The target was a bacterial Coenzyme Q-binding protein COQ10 START domain-containing protein, possibly a single domain of it.

Target sequence: MAKAEYSQTVDVPLEKFFDTIVGYENYPQFVEGCKKVEVERKAAGHAVVKYHVSMMKDLWYRLEQTEDRASGKMSWKLIDSDTLKSNVGEWTLKPGKNPNQTDIDYKLDIEFNIPVPGFILSKLVKGSLPAMVKSFEKFAKTGK

Starting nanobody, numbered sequentially along the chain: EVQLVESGGGLVQAGGSLRLSCVASGITSGVRLEAWYRQPPGNERDWVATIFNDIKFYADSVKGRFTVSRDNAKNTLYLQMNSLEPEDTATYYCWDWKYDIWGQGTLVTVSS

Predicted starting complex, target first:
Amino acid sequence: MAKAEYSQTVDVPLEKFFDTIVGYENYPQFVEGCKKVEVERKAAGHAVVKYHVSMMKDLWYRLEQTEDRASGKMSWKLIDSDTLKSNVGEWTLKPGKNPNQTDIDYKLDIEFNIPVPGFILSKLVKGSLPAMVKSFEKFAKTGK
Amino acid sequence: EVQLVESGGGLVQAGGSLRLSCVASGITSGVRLEAWYRQPPGNERDWVATIFNDIKFYADSVKGRFTVSRDNAKNTLYLQMNSLEPEDTATYYCWDWKYDIWGQGTLVTVSS
Repeated sequence: MAKAEYSQTVDVPLEKFFDTIVGYENYPQFVEGCKKVEVERKAAGHAVVKYHVSMMKDLWYRLEQTEDRASGKMSWKLIDSDTLKSNVGEWTLKPGKNPNQTDIDYKLDIEFNIPVPGFILSKLVKGSLPAMVKSFEKFAKTGK
Repeated sequence: EVQLVESGGGLVQAGGSLRLSCVASGITSGVRLEAWYRQPPGNERDWVATIFNDIKFYADSVKGRFTVSRDNAKNTLYLQMNSLEPEDTATYYCWDWKYDIWGQGTLVTVSS
């Protein structure tokens, strides 16, 4: 089991950053290792997204995404995967010091079906979060 | 076909050293996470060490005595085992995350 949390201020207005987070179809353009996503919009604020990623190997997982724009939260849980036993997490967005900034909190609790101690996976996952958030910020600003 | 083959096991007296090798065939370059496990006679397989690129992790029972390393040019994972104890007696296995495969194992016997 790997757990990680990361917080940062990004130089993007809240609504624009939220749009970037829920724009799952764009993830292959900027999310490291993300090869393809398949998005099924169920109802307002609910989507099922299948992610195809290439880390050390190709794997896929399907998440139930819940979007609460009013509270600035997007959360998910695992539906199924070829490799993951669980995947639960959330983004929390709050207004920053000015309208061009957003304070974000990112939480992830993920479990792989592999013979690697959880503390190792947690360390590797936590180390990757600053770069991931930077990629979302860059895409929100530039579309790239 | 991807295969892992361990070698370097044998009989050694307590306090001695051995270096195990795990040669991978059919593996291409890239980011890899690989590990050594051991199975003492009559027991379950225990984690020994993990290497992810240049980052190394060790079980508490082997810290300071064992070193994991990798030679990417030879597709070979190594385990240097120093100050061996009888409790280190086990079949040692290598494992690769990318292909989710195990080697066949190499037996290490540490005599008192």

All structures and binding changes described here were computed rather than measured.

The first round introduced p.Leu33Met into CDR1 of the binder and left predicted affinity essentially unchanged. Leucine had rested against target Met56, and the longer, flexible methionine also reached target Val116. The additional contact brought no evident benefit, and the starting design remained the baseline.

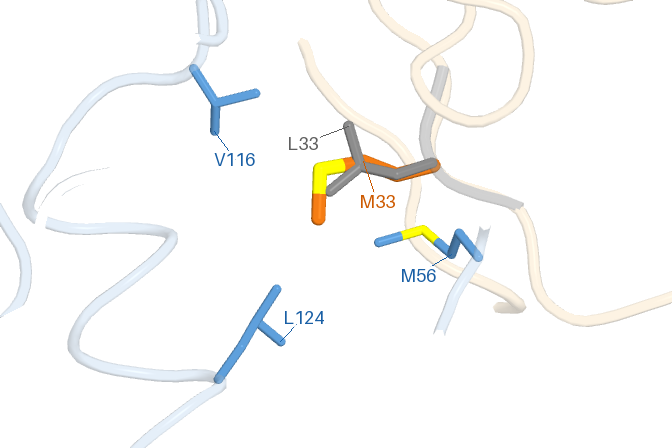
The p.Leu33Met site is shown near target Met56, Val116 and Leu124, with the old side chain gray, the new one orange and target residues blue. Each close-up shows one of several predicted models, with close polar atoms joined by dashes; only those that persist from model to model count as bonds in the text.

The combination p.Leu33Phe/p.Thr50Asn/p.Lys98Arg was predicted to impair binding severely. In the baseline, binder Leu33 had met target Met56, Thr50 had met Ile120, and Lys98 had lain along Met56 and Lys57. The variant could not be placed reliably on the target, so its contacts offered no explanation, and it was discarded.

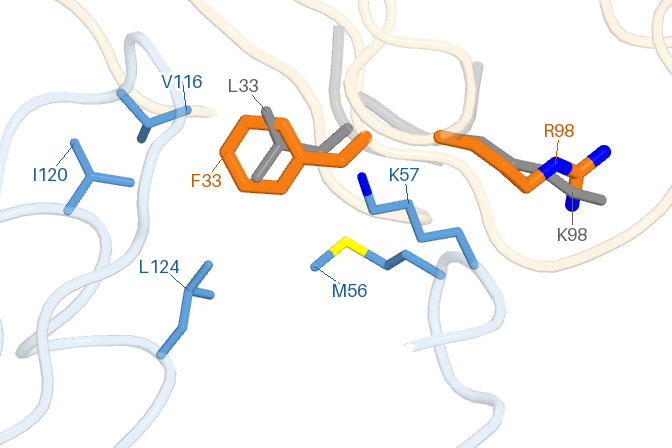
Substitutions p.Leu33Phe/p.Lys98Arg are shown with target Met56, Lys57, Val116 and Ile120.

With p.Arg32Ile/p.Leu33Glu/p.Phe57Leu, predicted affinity fell sharply, and no dependable binding arrangement emerged. Binder Arg32 had only grazed target Met56, but Leu33 had packed against it, and Phe57 had covered target Ile120 and Lys123. Placing a carboxylate beside methionine and shrinking the aromatic side chain could each have been costly, although their effects were not separated.

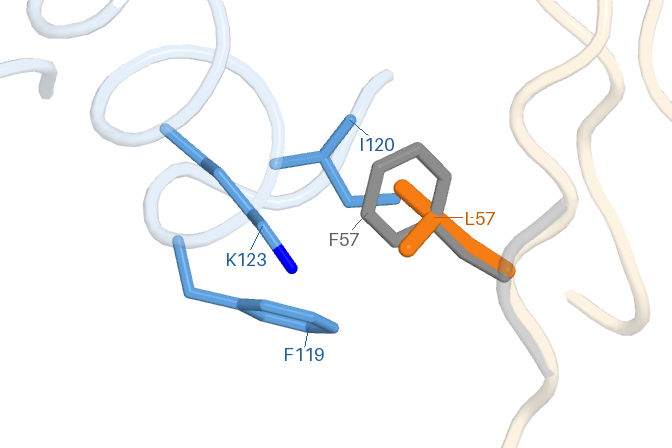
Substitution p.Phe57Leu is shown near target Phe119, Ile120 and Lys123, with the variant superimposed on the baseline's pose.

The next round, p.Leu33Phe/p.Thr50Ile/p.Lys98Arg/p.Asp100Glu, made no appreciable difference to predicted binding and was not retained. Binder Phe33 reached target Met56, Val116 and Leu121, Arg98 kept the contacts of lysine, and the longer Glu100 formed a salt bridge with target Lys57. However, Ile50 only brushed Ile120, and binder Trp95 and Trp102 lost Val116 and Pro115, respectively, so gains and losses may have cancelled. Because Phe33 and Arg98 were tolerated here, the second round's decline plausibly involved Asn50 or the absence of Glu100.

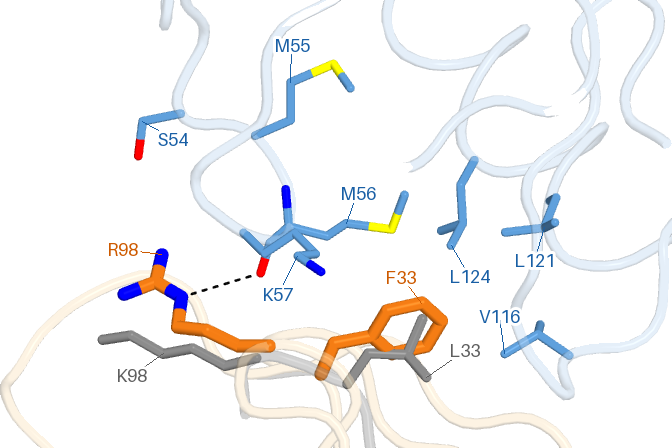
Substitutions p.Leu33Phe/p.Lys98Arg are shown with target Met56, Lys57, Val116 and Leu121.

The modelled interface deteriorated markedly with p.Arg32Ile/p.Ile55Tyr/p.Phe57Met/p.Lys98Gln. Binder Arg32 and Ile55 had been peripheral, whereas Phe57 and Lys98 had packed directly against the target. No reliable complex was obtained. This round shared both Ile32 and the loss of the Phe57 ring with the third, leaving either as a possible cause.

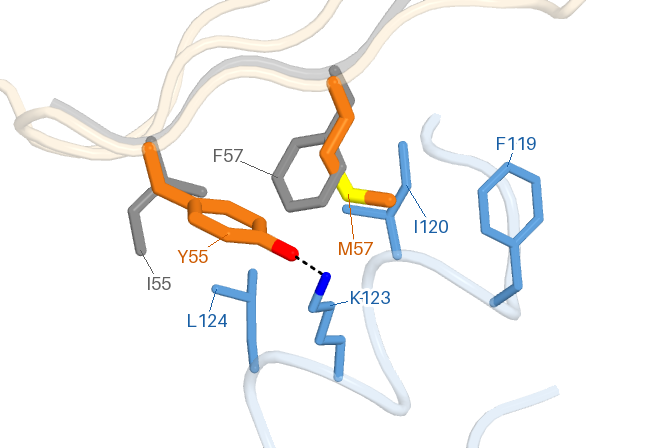
Substitutions p.Ile55Tyr/p.Phe57Met are shown with target Phe119, Ile120, Lys123 and Leu124.

Predicted affinity increased with p.Phe52Tyr/p.Ile55Leu/p.Lys56Leu in CDR2, and this variant became the baseline. Binder Tyr52 bridged target Met56 and Leu124 as phenylalanine had, Leu55 stayed at the fringe of Leu124, and position 56 made no lasting contact in either design. The contacts therefore did not explain the gain. Removing a positive charge from a loop facing the helix that bears target Lys123 may have helped, but no substitution was tested alone.

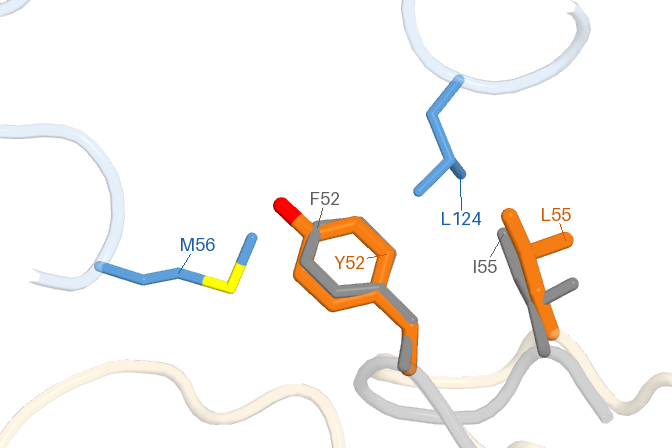
Substitutions p.Phe52Tyr/p.Ile55Leu are shown with target Met56 and Leu124.

Introducing p.Tyr52His/p.Leu55Pro/p.Phe57Ile/p.Trp97Tyr greatly decreased predicted affinity. The binder adopted a different orientation: His52 and Tyr97 lay against target Pro115, Ile57 moved to Lys57 and Ile114, and Pro55 was out of contact. Previously, binder Tyr52 and Phe57 had held the target helix, while Trp97 had spanned Met55, Met56, Phe112 and Ile114. Shrinking several aromatic side chains while constraining CDR2 with proline probably undermined that arrangement.

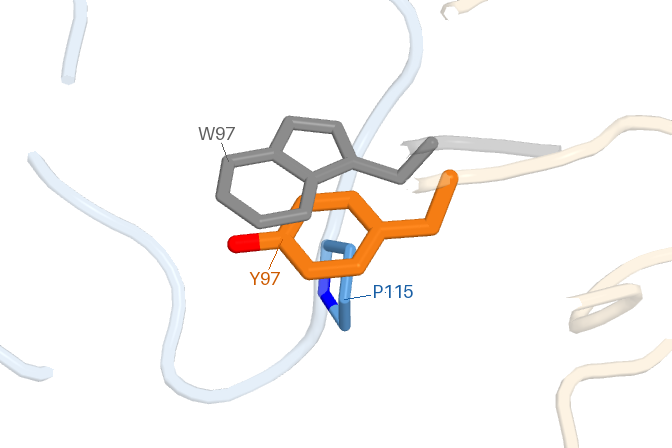
Substitution p.Trp97Tyr is shown near target Pro115, with the old binder superimposed on the new pose.

The single substitution p.Leu55Arg was predicted to impair binding substantially. Arginine packed more closely against target Leu124 than leucine had, and binder Trp97 gained contacts with Lys57 and Thr83. However, binder Thr50 lost Ile120, and Phe57 lost Lys123. A long, positively charged side chain near target Lys123 may have displaced CDR2 from the helix, and the baseline kept leucine.

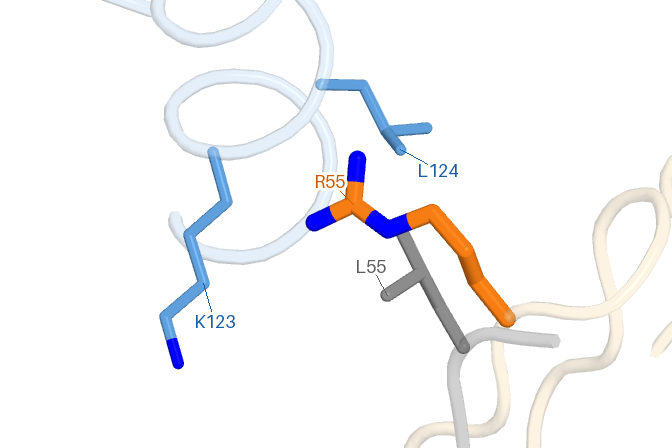
Substitution p.Leu55Arg is shown with target Lys123 and Leu124.

A large decrease in predicted affinity followed p.Thr50Met/p.Trp95Ile/p.Trp97Phe/p.Lys98Phe. Binder Trp95 had covered target Ile114, Pro115 and Val116, Trp97 and Lys98 had shared Met56, and Thr50 had met Ile120. The variant's position was too uncertain to interpret. All the replacements were hydrophobic, which suggested that this largely nonpolar surface also demanded a suitable shape.

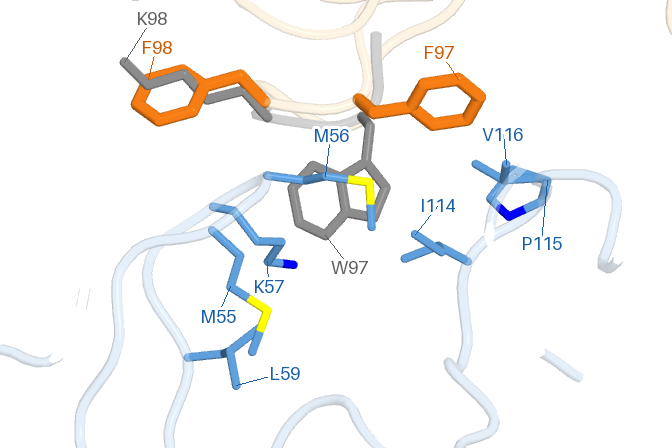
Substitutions p.Trp97Phe/p.Lys98Phe are shown with target Met55, Met56, Lys57 and Ile114.

The modelled interface improved with p.Trp97Leu in CDR3, which was carried forward. Leucine retained target Met56 and Ile114, gave up Met55 and Phe112, and gained Lys57, while binder Trp95 lost Ile114. As the only substitution, it accounted for the gain. Its compact side chain may have fitted between the target loops more comfortably than the broad indole, despite reaching less of the surface.

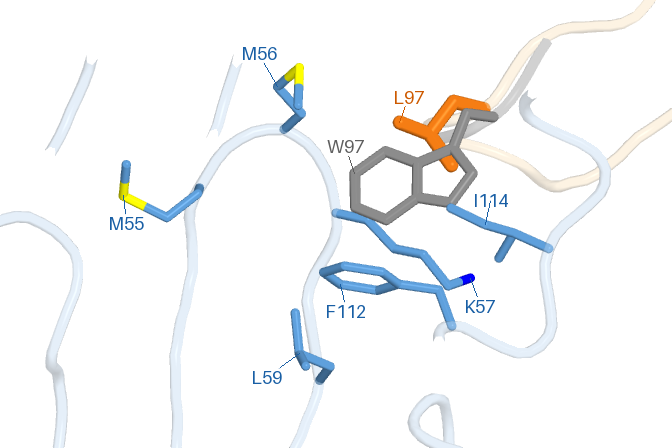
Substitution p.Trp97Leu is shown with target Met55, Met56, Lys57, Phe112 and Ile114.

Predicted binding was indifferent to p.Glu34Met. Neither glutamate nor methionine at this binder position engaged the target consistently, in keeping with the neutral result, and the baseline stood.

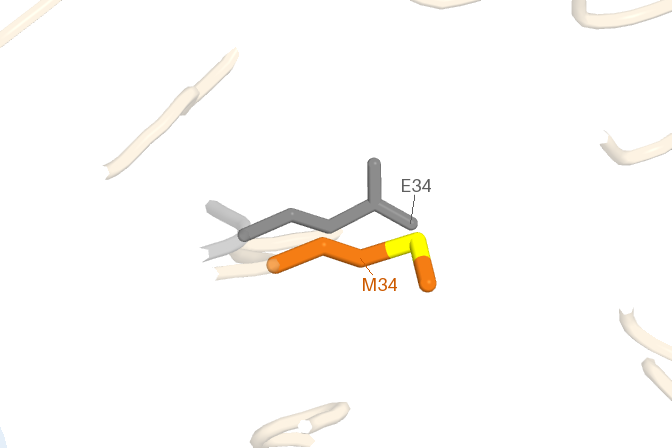
The p.Glu34Met site is shown, with no target residue close enough to be drawn.

For p.Thr50Trp/p.Phe57Asn/p.Trp95Leu/p.Leu97Glu, predicted affinity dropped steeply, and the binder found no trustworthy placement. The substitutions removed the rings that had covered target Ile120, Pro115 and Val116, added bulk at binder position 50, and put a charge where Leu97 had met Met56 and Ile114. Any of these could have disrupted the nonpolar packing.

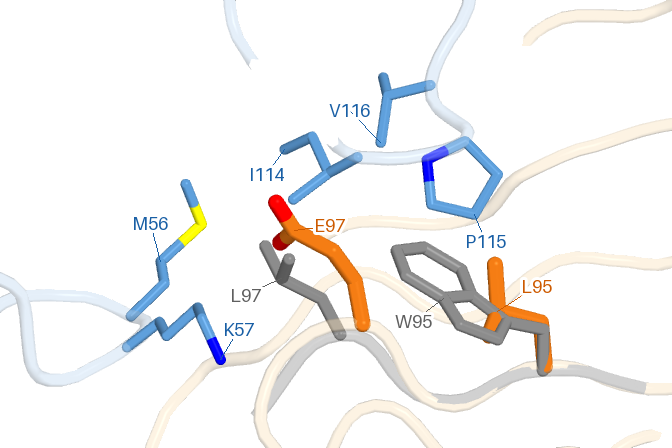
Substitutions p.Trp95Leu/p.Leu97Glu are shown near target Met56, Lys57, Ile114, Pro115 and Val116, with the variant superimposed on the baseline's pose.

The modelled interface also deteriorated considerably with p.Thr50Ser/p.Tyr52Leu/p.Lys98Ser. Lacking threonine's methyl group, binder Ser50 scarcely reached target Ile120. Leu52 contacted Ile120 and Leu124 but no longer bridged to Met56, while position 98 remained marginal. Binder Leu97 also lost Lys57, and new contacts from Val31, Leu33 and Phe57 did not compensate. Poorer filling of the space between the target's loop and helix was a plausible cause.

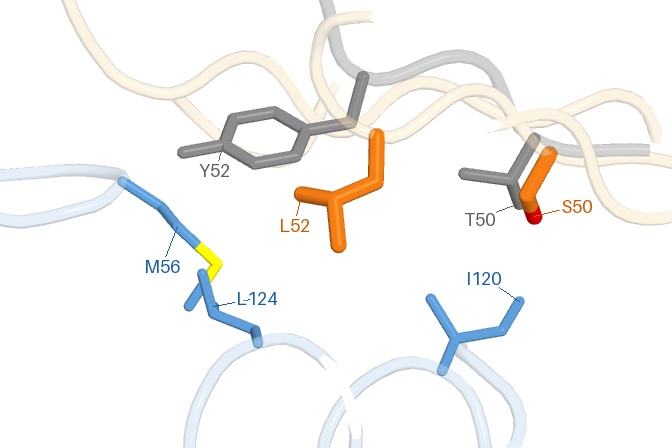
Substitutions p.Thr50Ser/p.Tyr52Leu are shown with target Met56, Ile120 and Leu124.

The set p.Ser29Ile/p.Val31Asn/p.Leu55Asp/p.Lys98Arg decreased predicted affinity. Binder position 29 stayed clear of the target, Arg98 was as peripheral as lysine, and Asn31 and Asp55 lost light contacts with target Met56 and Leu124, respectively. Binder Leu33 shifted from Met56 to Val116. Aspartate may have been a poor neighbour for Leu124, although its effect was not isolated.

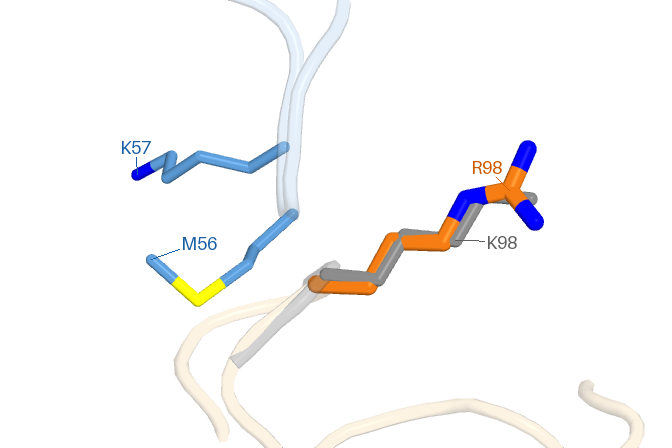
Substitution p.Lys98Arg is shown with target Met56 and Lys57.

Binding was likewise predicted to be impaired by p.Leu55Ser/p.Leu97Ile/p.Asp100Val. Binder Ser55 lost target Leu124, and Ile97 kept only Met56, relinquishing Lys57 and Ile114. Val100 packed against Lys57 and Trp95 regained Ile114, but Leu33 lost Met56. Isoleucine branches closer to the backbone than leucine and may have fitted less well, though the other substitutions could also have contributed.

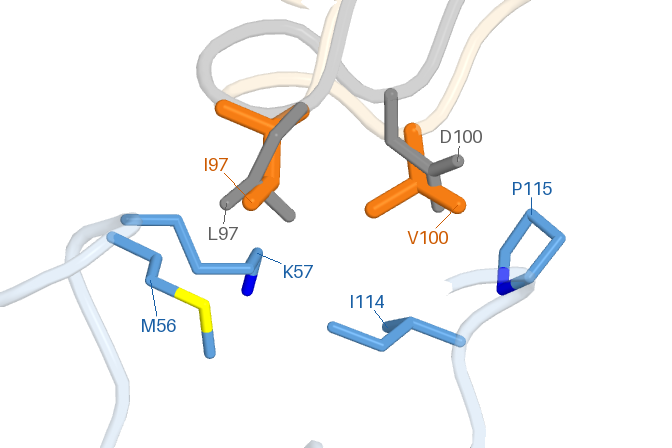
Substitutions p.Leu97Ile/p.Asp100Val are shown with target Met56, Lys57, Ile114 and Pro115.

With p.Ser29Ile/p.Val31Asn/p.Arg32Asn/p.Glu34Met, the modelled interface improved, and the variant became the baseline. None of the new side chains made a persistent target contact, but binder Leu33 now reached Val116 while keeping Met56. The benefit was probably indirect, perhaps through the shape or charge of CDR1. Met34 alone had been neutral, and Ile29 and Asn31 had appeared in a poorer variant, but this did not establish Asn32 as the cause.

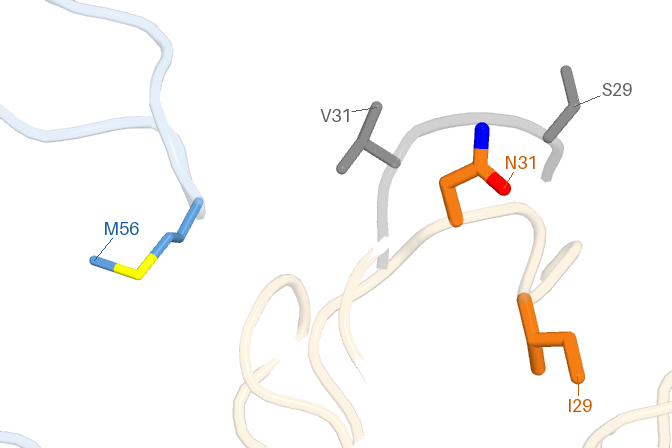
Substitutions p.Ser29Ile/p.Val31Asn are shown with target Met56.

This design was the best overall, with a confidently modelled interface and far better predicted binding than the starting nanobody. It carried p.Ser29Ile/p.Val31Asn/p.Arg32Asn/p.Glu34Met/p.Phe52Tyr/p.Ile55Leu/p.Lys56Leu/p.Trp97Leu.

Final sequence: EVQLVESGGGLVQAGGSLRLSCVASGITIGNNLMAWYRQPPGNERDWVATIYNDLLFYADSVKGRFTVSRDNAKNTLYLQMNSLEPEDTATYYCWDLKYDIWGQGTLVTVSS

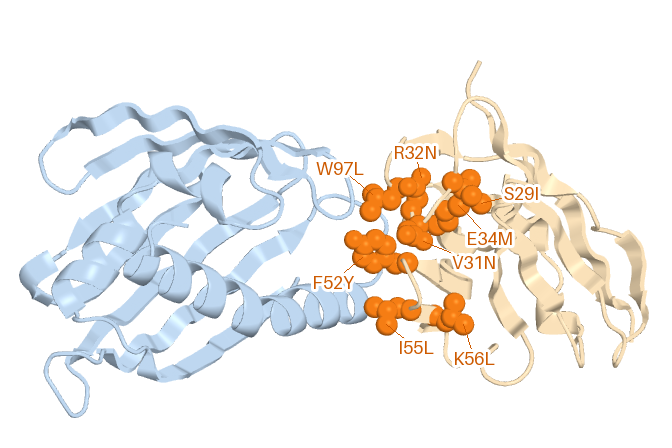
The whole final complex is shown with the target pale blue, the binder pale orange and side chains differing from the start as orange spheres.

Overall, the predictions favored closely fitted, mostly nonpolar coverage of target Met56, the Ile114–Pro117 loop and the helix from Phe119 to Leu124. On the loop side, they favored binder Leu97 over tryptophan against Met56, Lys57 and Ile114, Trp95 over Pro115 and Val116, and a hydrophobic residue at position 33. On the helix side, the preferred design had Thr50 against Ile120, an aromatic ring at 52 bridging Met56 and Leu124, Phe57 over Ile120 and Lys123, and leucine at 55. Binder Tyr37, which hydrogen-bonded to the Pro115 backbone, and Trp47, which covered Pro117, Phe119 and Ile120, also carried the interface but were never varied.

The predictions most directly disfavored arginine at binder position 55. On the weaker evidence of combined substitutions, they also argued against small polar residues at 50 or 55, acidic residues at 33 or 97, and loss of the large rings at 52, 57 or 95. Additional contacts alone did not ensure better predicted binding.